The target is the Zn-dependent peptidase ImmA (M78 family) from Pseudoclavibacter, possibly a single domain of it.

Target sequence: MYDPYEHAQKLGLKIEEARIRTANALLIPEKNLILVRPKLPAVHRRATIAHEIVHFEKMDVGRAPWQEDRADRIAAKRLILPADVLRAERMYEHPELIARELGVPTKYLHAWRQAA

Starting nanobody (VHH), numbered sequentially like the target: QVQLQESGGGLVQAGDSLRLSCAASGRTSSINDVGWFRQAPGKEREFVAGIIWSVGITHYADFVKGRFTISRDNVKNTVYLQMNSLKPEDTAVYYCAARLRLTSSSVPPNDLYWGQGTQVTVSS

In silico complex, binder last:
Amino acid sequence: MYDPYEHAQKLGLKIEEARIRTANALLIPEKNLILVRPKLPAVHRRATIAHEIVHFEKMDVGRAPWQEDRADRIAAKRLILPADVLRAERMYEHPELIARELGVPTKYLHAWRQAA
Amino acid sequence: QVQLQESGGGLVQAGDSLRLSCAASGRTSSINDVGWFRQAPGKEREFVAGIIWSVGITHYADFVKGRFTISRDNVKNTVYLQMNSLKPEDTAVYYCAARLRLTSSSVPPNDLYWGQGTQVTVSS
């Protein structure tokens, strides 16, 4: 089971809470640091950290649409197991209910499906 | 300020190995991480491998599939890319790039410090 906090630790990345006006998280790669907005729901916090880890790993400088798409796809593949999707799809038809069952924001279910 | 110089490129045959070097000079104590990128004609520059300077943790693009290894020589301030089982698809100009640590007195660059590149050509 993928844990973004454990992955960040293995990469030498620190995760700290800070007030951020413009986003849910801010990657400061020059400090090996991910800042996360306080009071972010756990589902969103987990996914946003996984997304920022990809930007760090790929040494992304900007946030071009193709870089964001790549980060979403790689994070989705880490966050979502195929067997769990099959189980959730037997329980629900609506994507938002399936994503809730998987413990991810709906956009990551969509990203996972496009990568498969 | 950091300067990077790549070397070790050349013309090889499919299946051969090649070792690229990226020598760092200047304020090398400021380096946070170093990566290798490549750019084939008509394509966008793509990430190949990276190494975090202080701890030596490495990571790779999926297409590498264990064929390439990034490493560092702390004494020489040099990063290597060992490329094994080369394929014609690996033909590209290879660049190293460094990201510097943020100091309390400076605004961080939003860009990487790039070398000039070294050509790798793999014939079939």

Every structure and binding effect described here is a computational prediction, with nothing measured at the bench.

If Asp111→Trp is engineered into this binder, the target is predicted to find it a looser partner. Asp111, in CDR3, only grazes target Val61. With tryptophan there, the complex has no reliable modelled arrangement, so there are no new contacts to read. The bulky indole may not fit at this edge of the interface, or the loop may miss the charge.

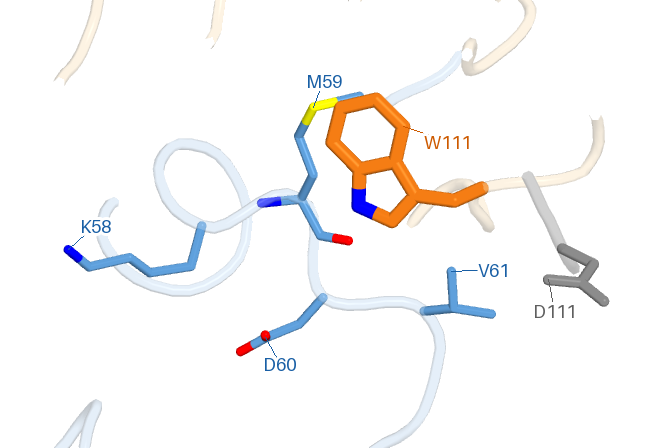
Asp111→Trp laid onto the earlier design's pose, with the old side chain gray, the new one orange and target Lys58, Met59, Asp60 and Val61 blue. The close-ups each come from a single predicted structure, whose polar contacts are dashed; the text goes by what most predictions agree on, which may be fewer bonds.

Introducing Arg101→Met/Leu102→Tyr into the binder decreases its predicted affinity for the target. In CDR3, Arg101 only brushes target Glu30, while Leu102 makes a backbone-to-backbone hydrogen bond with that residue and rests against it and target Lys31. The variant cannot be placed with confidence. A larger ring at 102 might disturb the backbone pairing, but the two replacements cannot be judged separately.

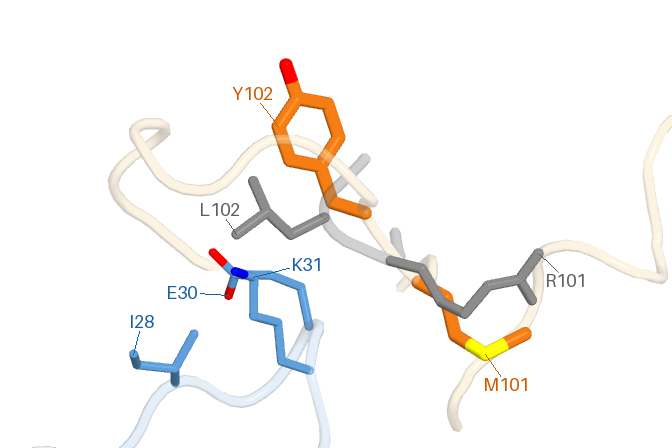
Arg101→Met/Leu102→Tyr beside target Ile28, Glu30 and Lys31.

The computed effect of Leu112→Phe on binding, judged against the running best, is a reduction. Leu112 of CDR3 makes a nonpolar contact with target Val61, and the phenylalanine variant has no dependable pose. Both side chains are hydrophobic, which suggests that size or shape matters here.

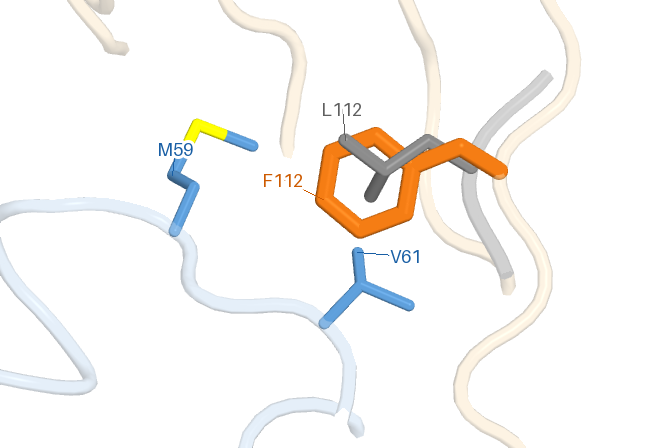
Leu112→Phe beside target Met59 and Val61.

Relative to the running best, still the starting design, Ile52→Val/Ile57→Val seems to favor complex formation in the model. In CDR2, Ile52 lies against target Leu11 and Phe56, and Ile57 against Leu11. With each side chain one carbon smaller, Val52 keeps only Phe56 and Val57 meets target Lys10. The trimmed pair may let the loop sit more comfortably on these helical residues, though neither replacement can take the credit alone. Both are carried forward.

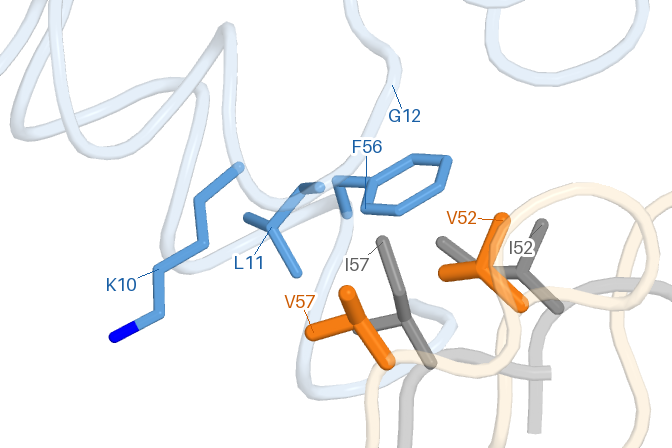
Ile52→Val/Ile57→Val with target Lys10, Leu11, Gly12 and Phe56.

Checked in silico, Arg99→Asn looks like a major binder downgrade. Arg99 of CDR3 lies across target Pro29, Glu30, Phe56 and Met59 and hydrogen-bonds to the Phe56 backbone. With asparagine, no trustworthy pose emerges. A short, neutral amide probably cannot span the two stretches of target that arginine connects.

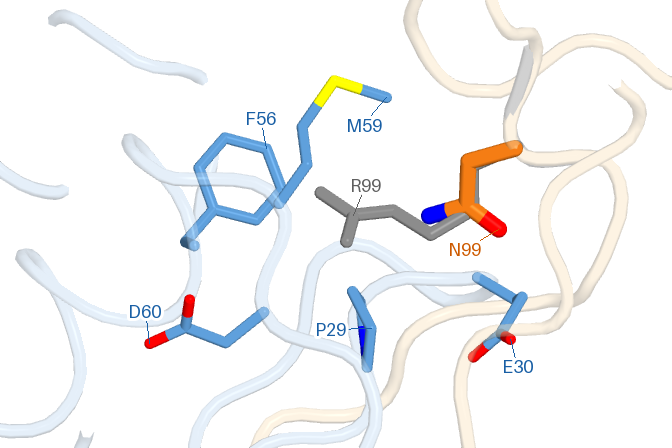
Arg99→Asn laid onto the earlier design's pose, with target Pro29, Glu30, Phe56, Met59 and Asp60.

With Val55→Gly engineered into this binder, the target is expected to find it a tighter partner. Val55 in CDR2 skims target Lys10, Leu11 and Gly12, whereas glycine has no lasting contact. Elsewhere, the backbone of binder Tyr60 gains a hydrogen bond to target Lys58, binder Asn32 loses its bond to the backbone of target Pro29, and binder Pro108 leaves target Glu30. The binder may be settling a little differently, but these mixed changes do not clearly explain the gain. Gly55 joins the running best.

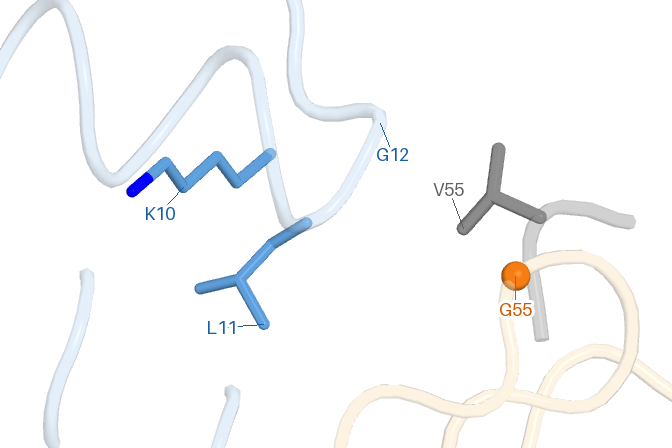
Val55→Gly near target Lys10, Leu11 and Gly12.

Introducing Pro109→Phe sharply decreases the binder's computed affinity. Pro109 in CDR3 sits against target Glu30, and the variant has no well-defined placement. Proline restricts the backbone, so exchanging it for a large aromatic residue could both reshape the loop and crowd the contact.

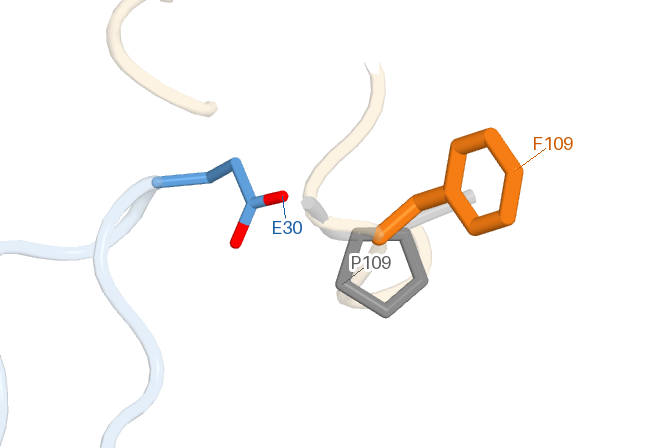
Pro109→Phe beside target Glu30.

The predicted effect of Arg99→Phe/Leu102→Pro on binding, judged against the running best, is a large reduction. Beforehand, Arg99 touches target Pro29, Phe56 and Met59 and bonds to the Phe56 backbone, while Leu102 pairs its backbone with that of target Glu30. Afterwards, the pose is too uncertain to read. Phenylalanine's side chain cannot donate a hydrogen bond and proline has no backbone NH, so either replacement, or both, could undo a CDR3 anchor.

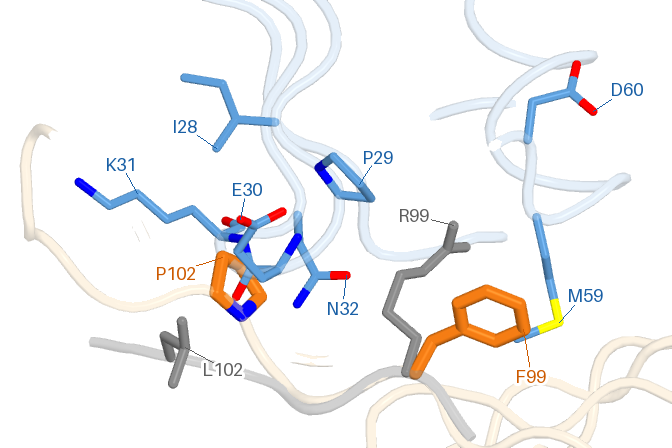
Arg99→Phe/Leu102→Pro laid onto the earlier design's pose, near target residues including Pro29, Glu30, Lys31 and Met59.

Relative to the running best, Asp33→Glu/Arg101→Val is predicted to strongly disfavor complex formation. Asp33 in CDR1 hardly reaches target Phe56 and Met59, and the longer glutamate settles against Met59. Arg101 grazes target Glu30 and Asn32, and valine only Glu30. Binder Asn32 regains its bond to the target Pro29 backbone, while binder Arg99 gives up target Phe56 for hydrogen bonds to the backbones of Met59 and Asp60. These exchanges do not obviously account for so large a loss. Pushing a carboxylate toward nonpolar residues may be costly, but the valine could also contribute.

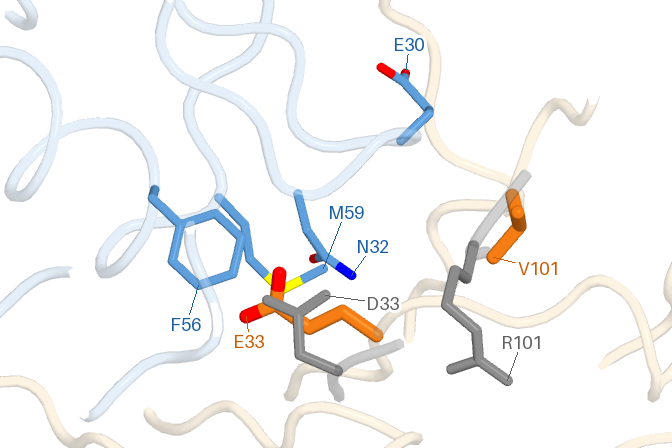
Asp33→Glu/Arg101→Val with target Glu30, Asn32, Phe56 and Met59.

Checked in silico, Asp33→Gln looks like a major binder upgrade. Where aspartate makes only glancing contact, glutamine nestles against target Phe56 and Met59 and hydrogen-bonds to the Phe56 backbone. It has glutamate's length, but its amide is neutral and can donate to a backbone carbonyl, which plausibly explains why it suits this spot.

The surroundings shift too. Binder Asn32 bonds to the target Pro29 backbone, binder Phe47 meets target Glu57, and binder His59 moves its hydrogen bond from the backbone of Glu57 to the side chain. The bonds from binder Tyr60 to target Lys58 and from binder Arg99 to target Phe56 disappear. Gln33 is carried forward.

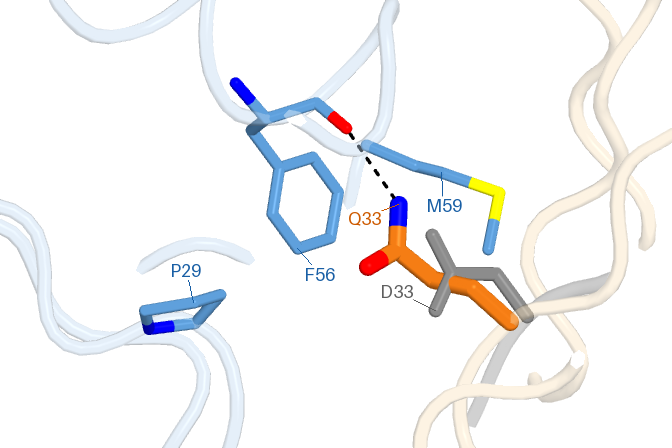
Asp33→Gln with target Pro29, Phe56 and Met59.

If Arg101→Gly is built into this binder, the target is predicted to find it a looser partner. Arginine lightly touches target Glu30 and Asn32, and glycine keeps only a faint contact with Glu30. So little contact is lost that the cause may lie elsewhere, perhaps in a floppier CDR3 or the removal of positive charge near the glutamate.

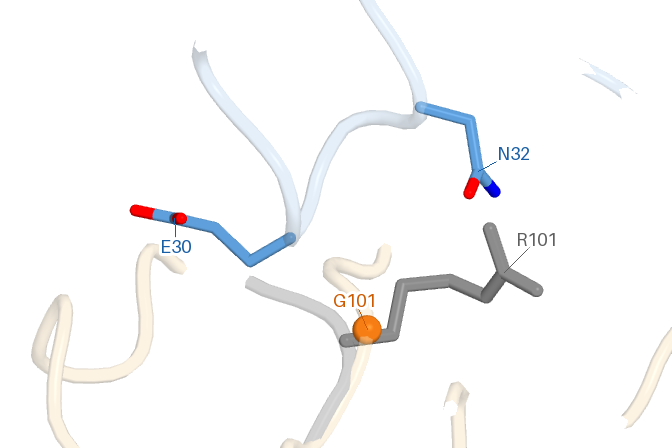
Arg101→Gly near target Glu30 and Asn32.

Introducing Arg99→Thr greatly decreases the modelled affinity. In the running best, Arg99 lies along target Pro29, Glu30 and Met59, forms a salt bridge with Glu30, and hydrogen-bonds to the backbones of Met59 and Asp60. Threonine merely brushes Met59, and binder His59 also loses its bond to target Glu57. As with asparagine, the likely problem is that a short, neutral residue supplies neither arginine's reach nor its charged, hydrogen-donating tip.

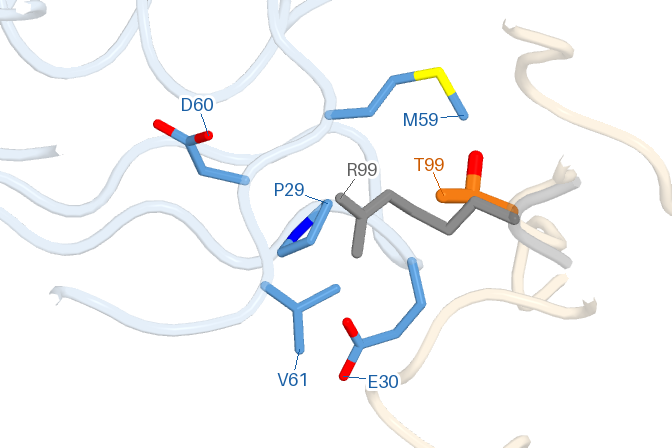
Arg99→Thr with target Pro29, Glu30, Met59, Asp60 and Val61.

The computed effect of Gly55→Val on binding, judged against the running best, is neutral. The restored valine leans on target Leu11, where glycine has no stable contact, yet brings no clear benefit. Glycine's earlier advantage does not reappear now that Gln33 is present, so the preference here may depend on the rest of the interface. Gly55 stays.

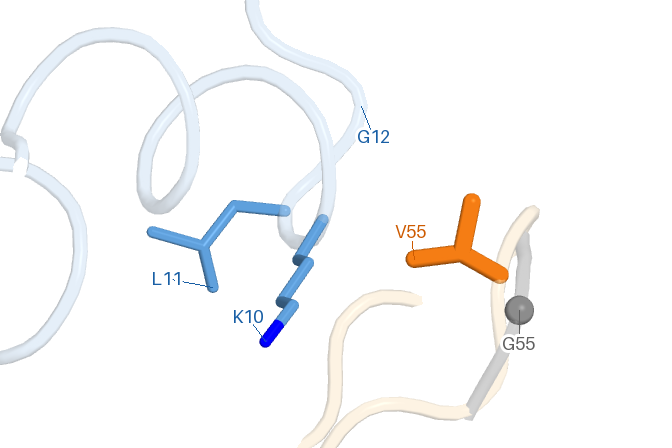
Gly55→Val near target Lys10, Leu11 and Gly12.

Relative to the running best, Ser104→Gly seems to leave modelled complex formation unaffected. Neither residue at this CDR3 position keeps in contact with the target, consistent with the hydroxyl contributing little. The running best retains serine.

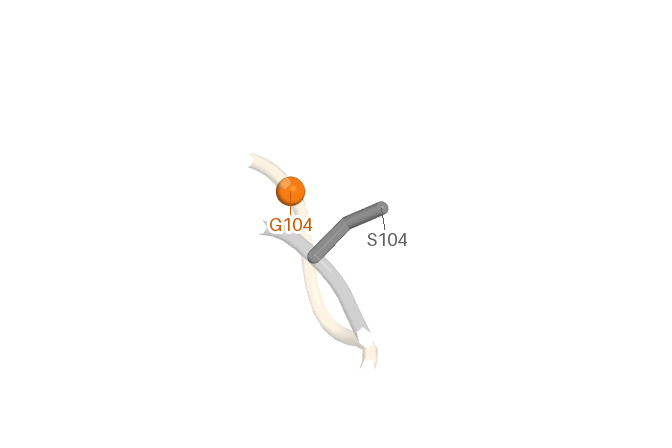
Ser104→Gly, with no target residue close enough to be drawn.

Checked in silico, Leu100→Tyr looks like a wash. Both side chains at this CDR3 position only skim target Glu30. Binder Arg101 gains a contact with target Asn32, and the backbone of binder Asp111 gains a hydrogen bond to Glu30, but these additions bring no net predicted advantage. Leucine is kept.

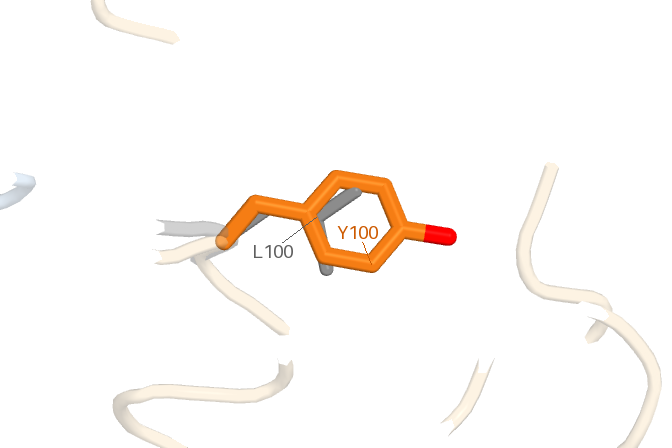
Leu100→Tyr, with no target residue near enough to appear.

Once Leu112→Ile is engineered into this binder, the target is expected to find it a far looser partner. Isoleucine still meets target Val61, as leucine does. The differences appear at binder His59, which loses its packing and hydrogen bond with target Lys58 and bonds to the backbone of target Glu57 instead of its side chain. Branching closer to the backbone at 112 may shift the binder enough to disturb CDR2. Together with the phenylalanine result, this suggests that leucine's particular shape matters.

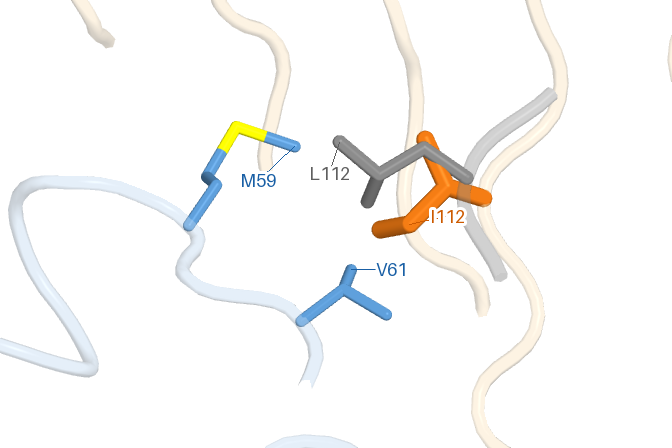
Leu112→Ile beside target Met59 and Val61.

Introducing Gln33→Met steeply lowers the predicted affinity. Methionine keeps the contacts with target Phe56 and Met59 and adds Glu57, but it cannot make glutamine's hydrogen bond to the Phe56 backbone. Binder Phe47 also leaves target Glu57, and binder His59 loses its bonds to target Glu57 and Lys58. Filling the space is apparently insufficient without the amide.

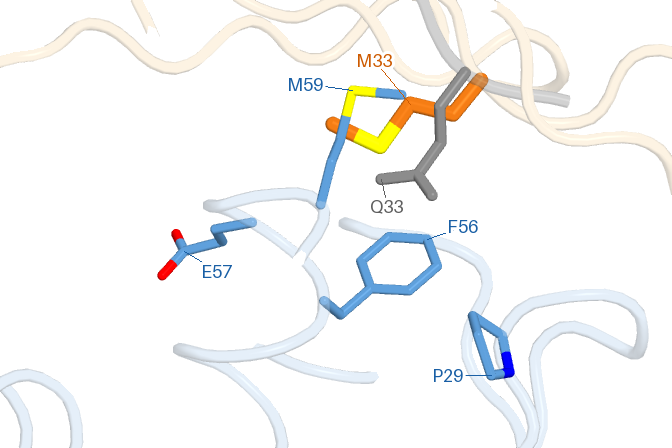
Gln33→Met with target Pro29, Phe56, Glu57 and Met59.

Judged against the running best, the predicted effect of Leu100→Met/Asn110→Gln on binding is neutral. Both CDR3 positions graze target Glu30 before and after, and Gln110 also brushes target Val61. Such peripheral sites seem to tolerate these conservative replacements, and neither is adopted.

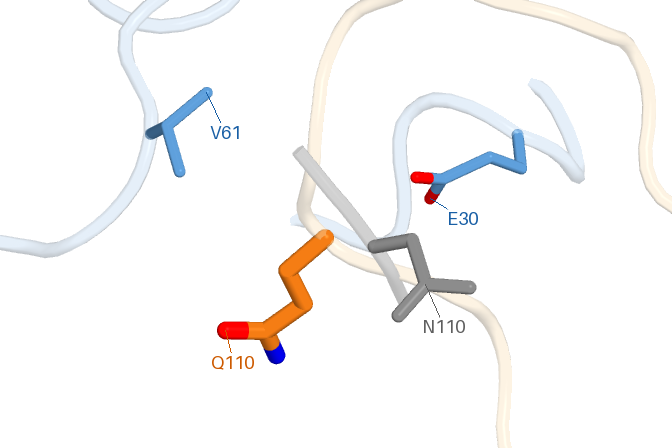
Asn110→Gln near target Glu30 and Val61.

Relative to the running best, Gly35→Tyr seems to strongly disfavor complex formation in the model. Gly35 of CDR1 lies just within reach of target Met59, and the tyrosine variant finds no convincing pose. A large ring probably intrudes on the space that Met59 occupies among the neighboring binder side chains.

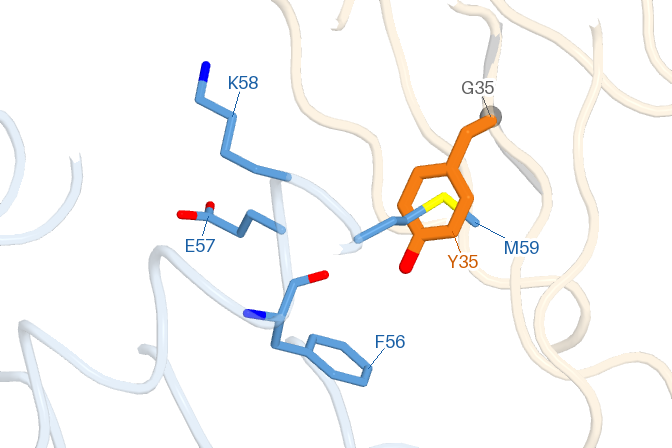
Gly35→Tyr laid onto the earlier design's pose, with target Phe56, Glu57, Lys58 and Met59.

The best design overall carries Asp33→Gln/Ile52→Val/Val55→Gly/Ile57→Val and is predicted to bind far better than the starting nanobody.

Final sequence: QVQLQESGGGLVQAGDSLRLSCAASGRTSSINQVGWFRQAPGKEREFVAGIVWSGGVTHYADFVKGRFTISRDNVKNTVYLQMNSLKPEDTAVYYCAARLRLTSSSVPPNDLYWGQGTQVTVSS

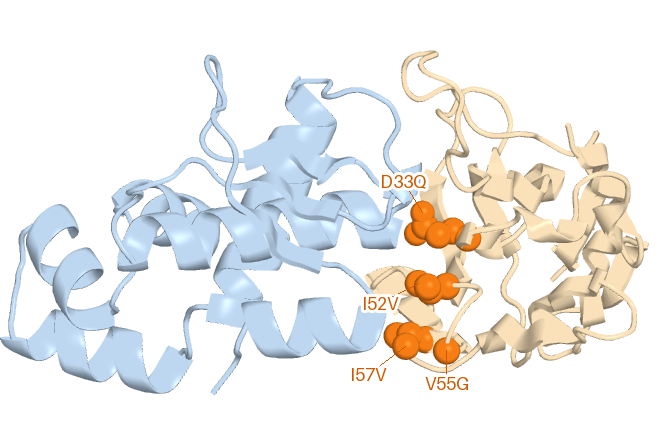
The whole final complex, with the target pale blue, the binder pale orange and the side chains that differ from the start as orange spheres.

The predictions favor a binder that holds two stretches of this target together, Pro29 to Asn32 and Phe56 to Val61. Binder Arg99 links them with a long, positive side chain that pairs with target Glu30 and bonds to the backbones of Met59 and Asp60. Binder position 33 does best with glutamine, a neutral hydrogen-bond donor long enough to reach the target Phe56 backbone. Leucine is preferred at binder position 112, against target Val61, and the compact valine pair at 52 and 57 suits target Phe56 and Leu11.

Around these, the favored design keeps binder Leu102 and Pro109 against target Glu30, binder Asn32 bonded to target Pro29 and Asn32, and binder His59 bonded to target Glu57 and Lys58. Framework Phe37 and Phe47 add packing along target Glu57 to Met59. The case for binder Asn32, His59 and the two phenylalanines rests on modelled contacts, since no variant replaces them.

The predictions argue against shortening binder Arg99, putting an acid or methionine at 33, placing aromatic bulk at 35, 109 or 112, and using isoleucine at 112 or glycine at 101. Positions 100, 104 and 110 tolerate the replacements tried without benefiting from them, as does position 55 once Gln33 is in place.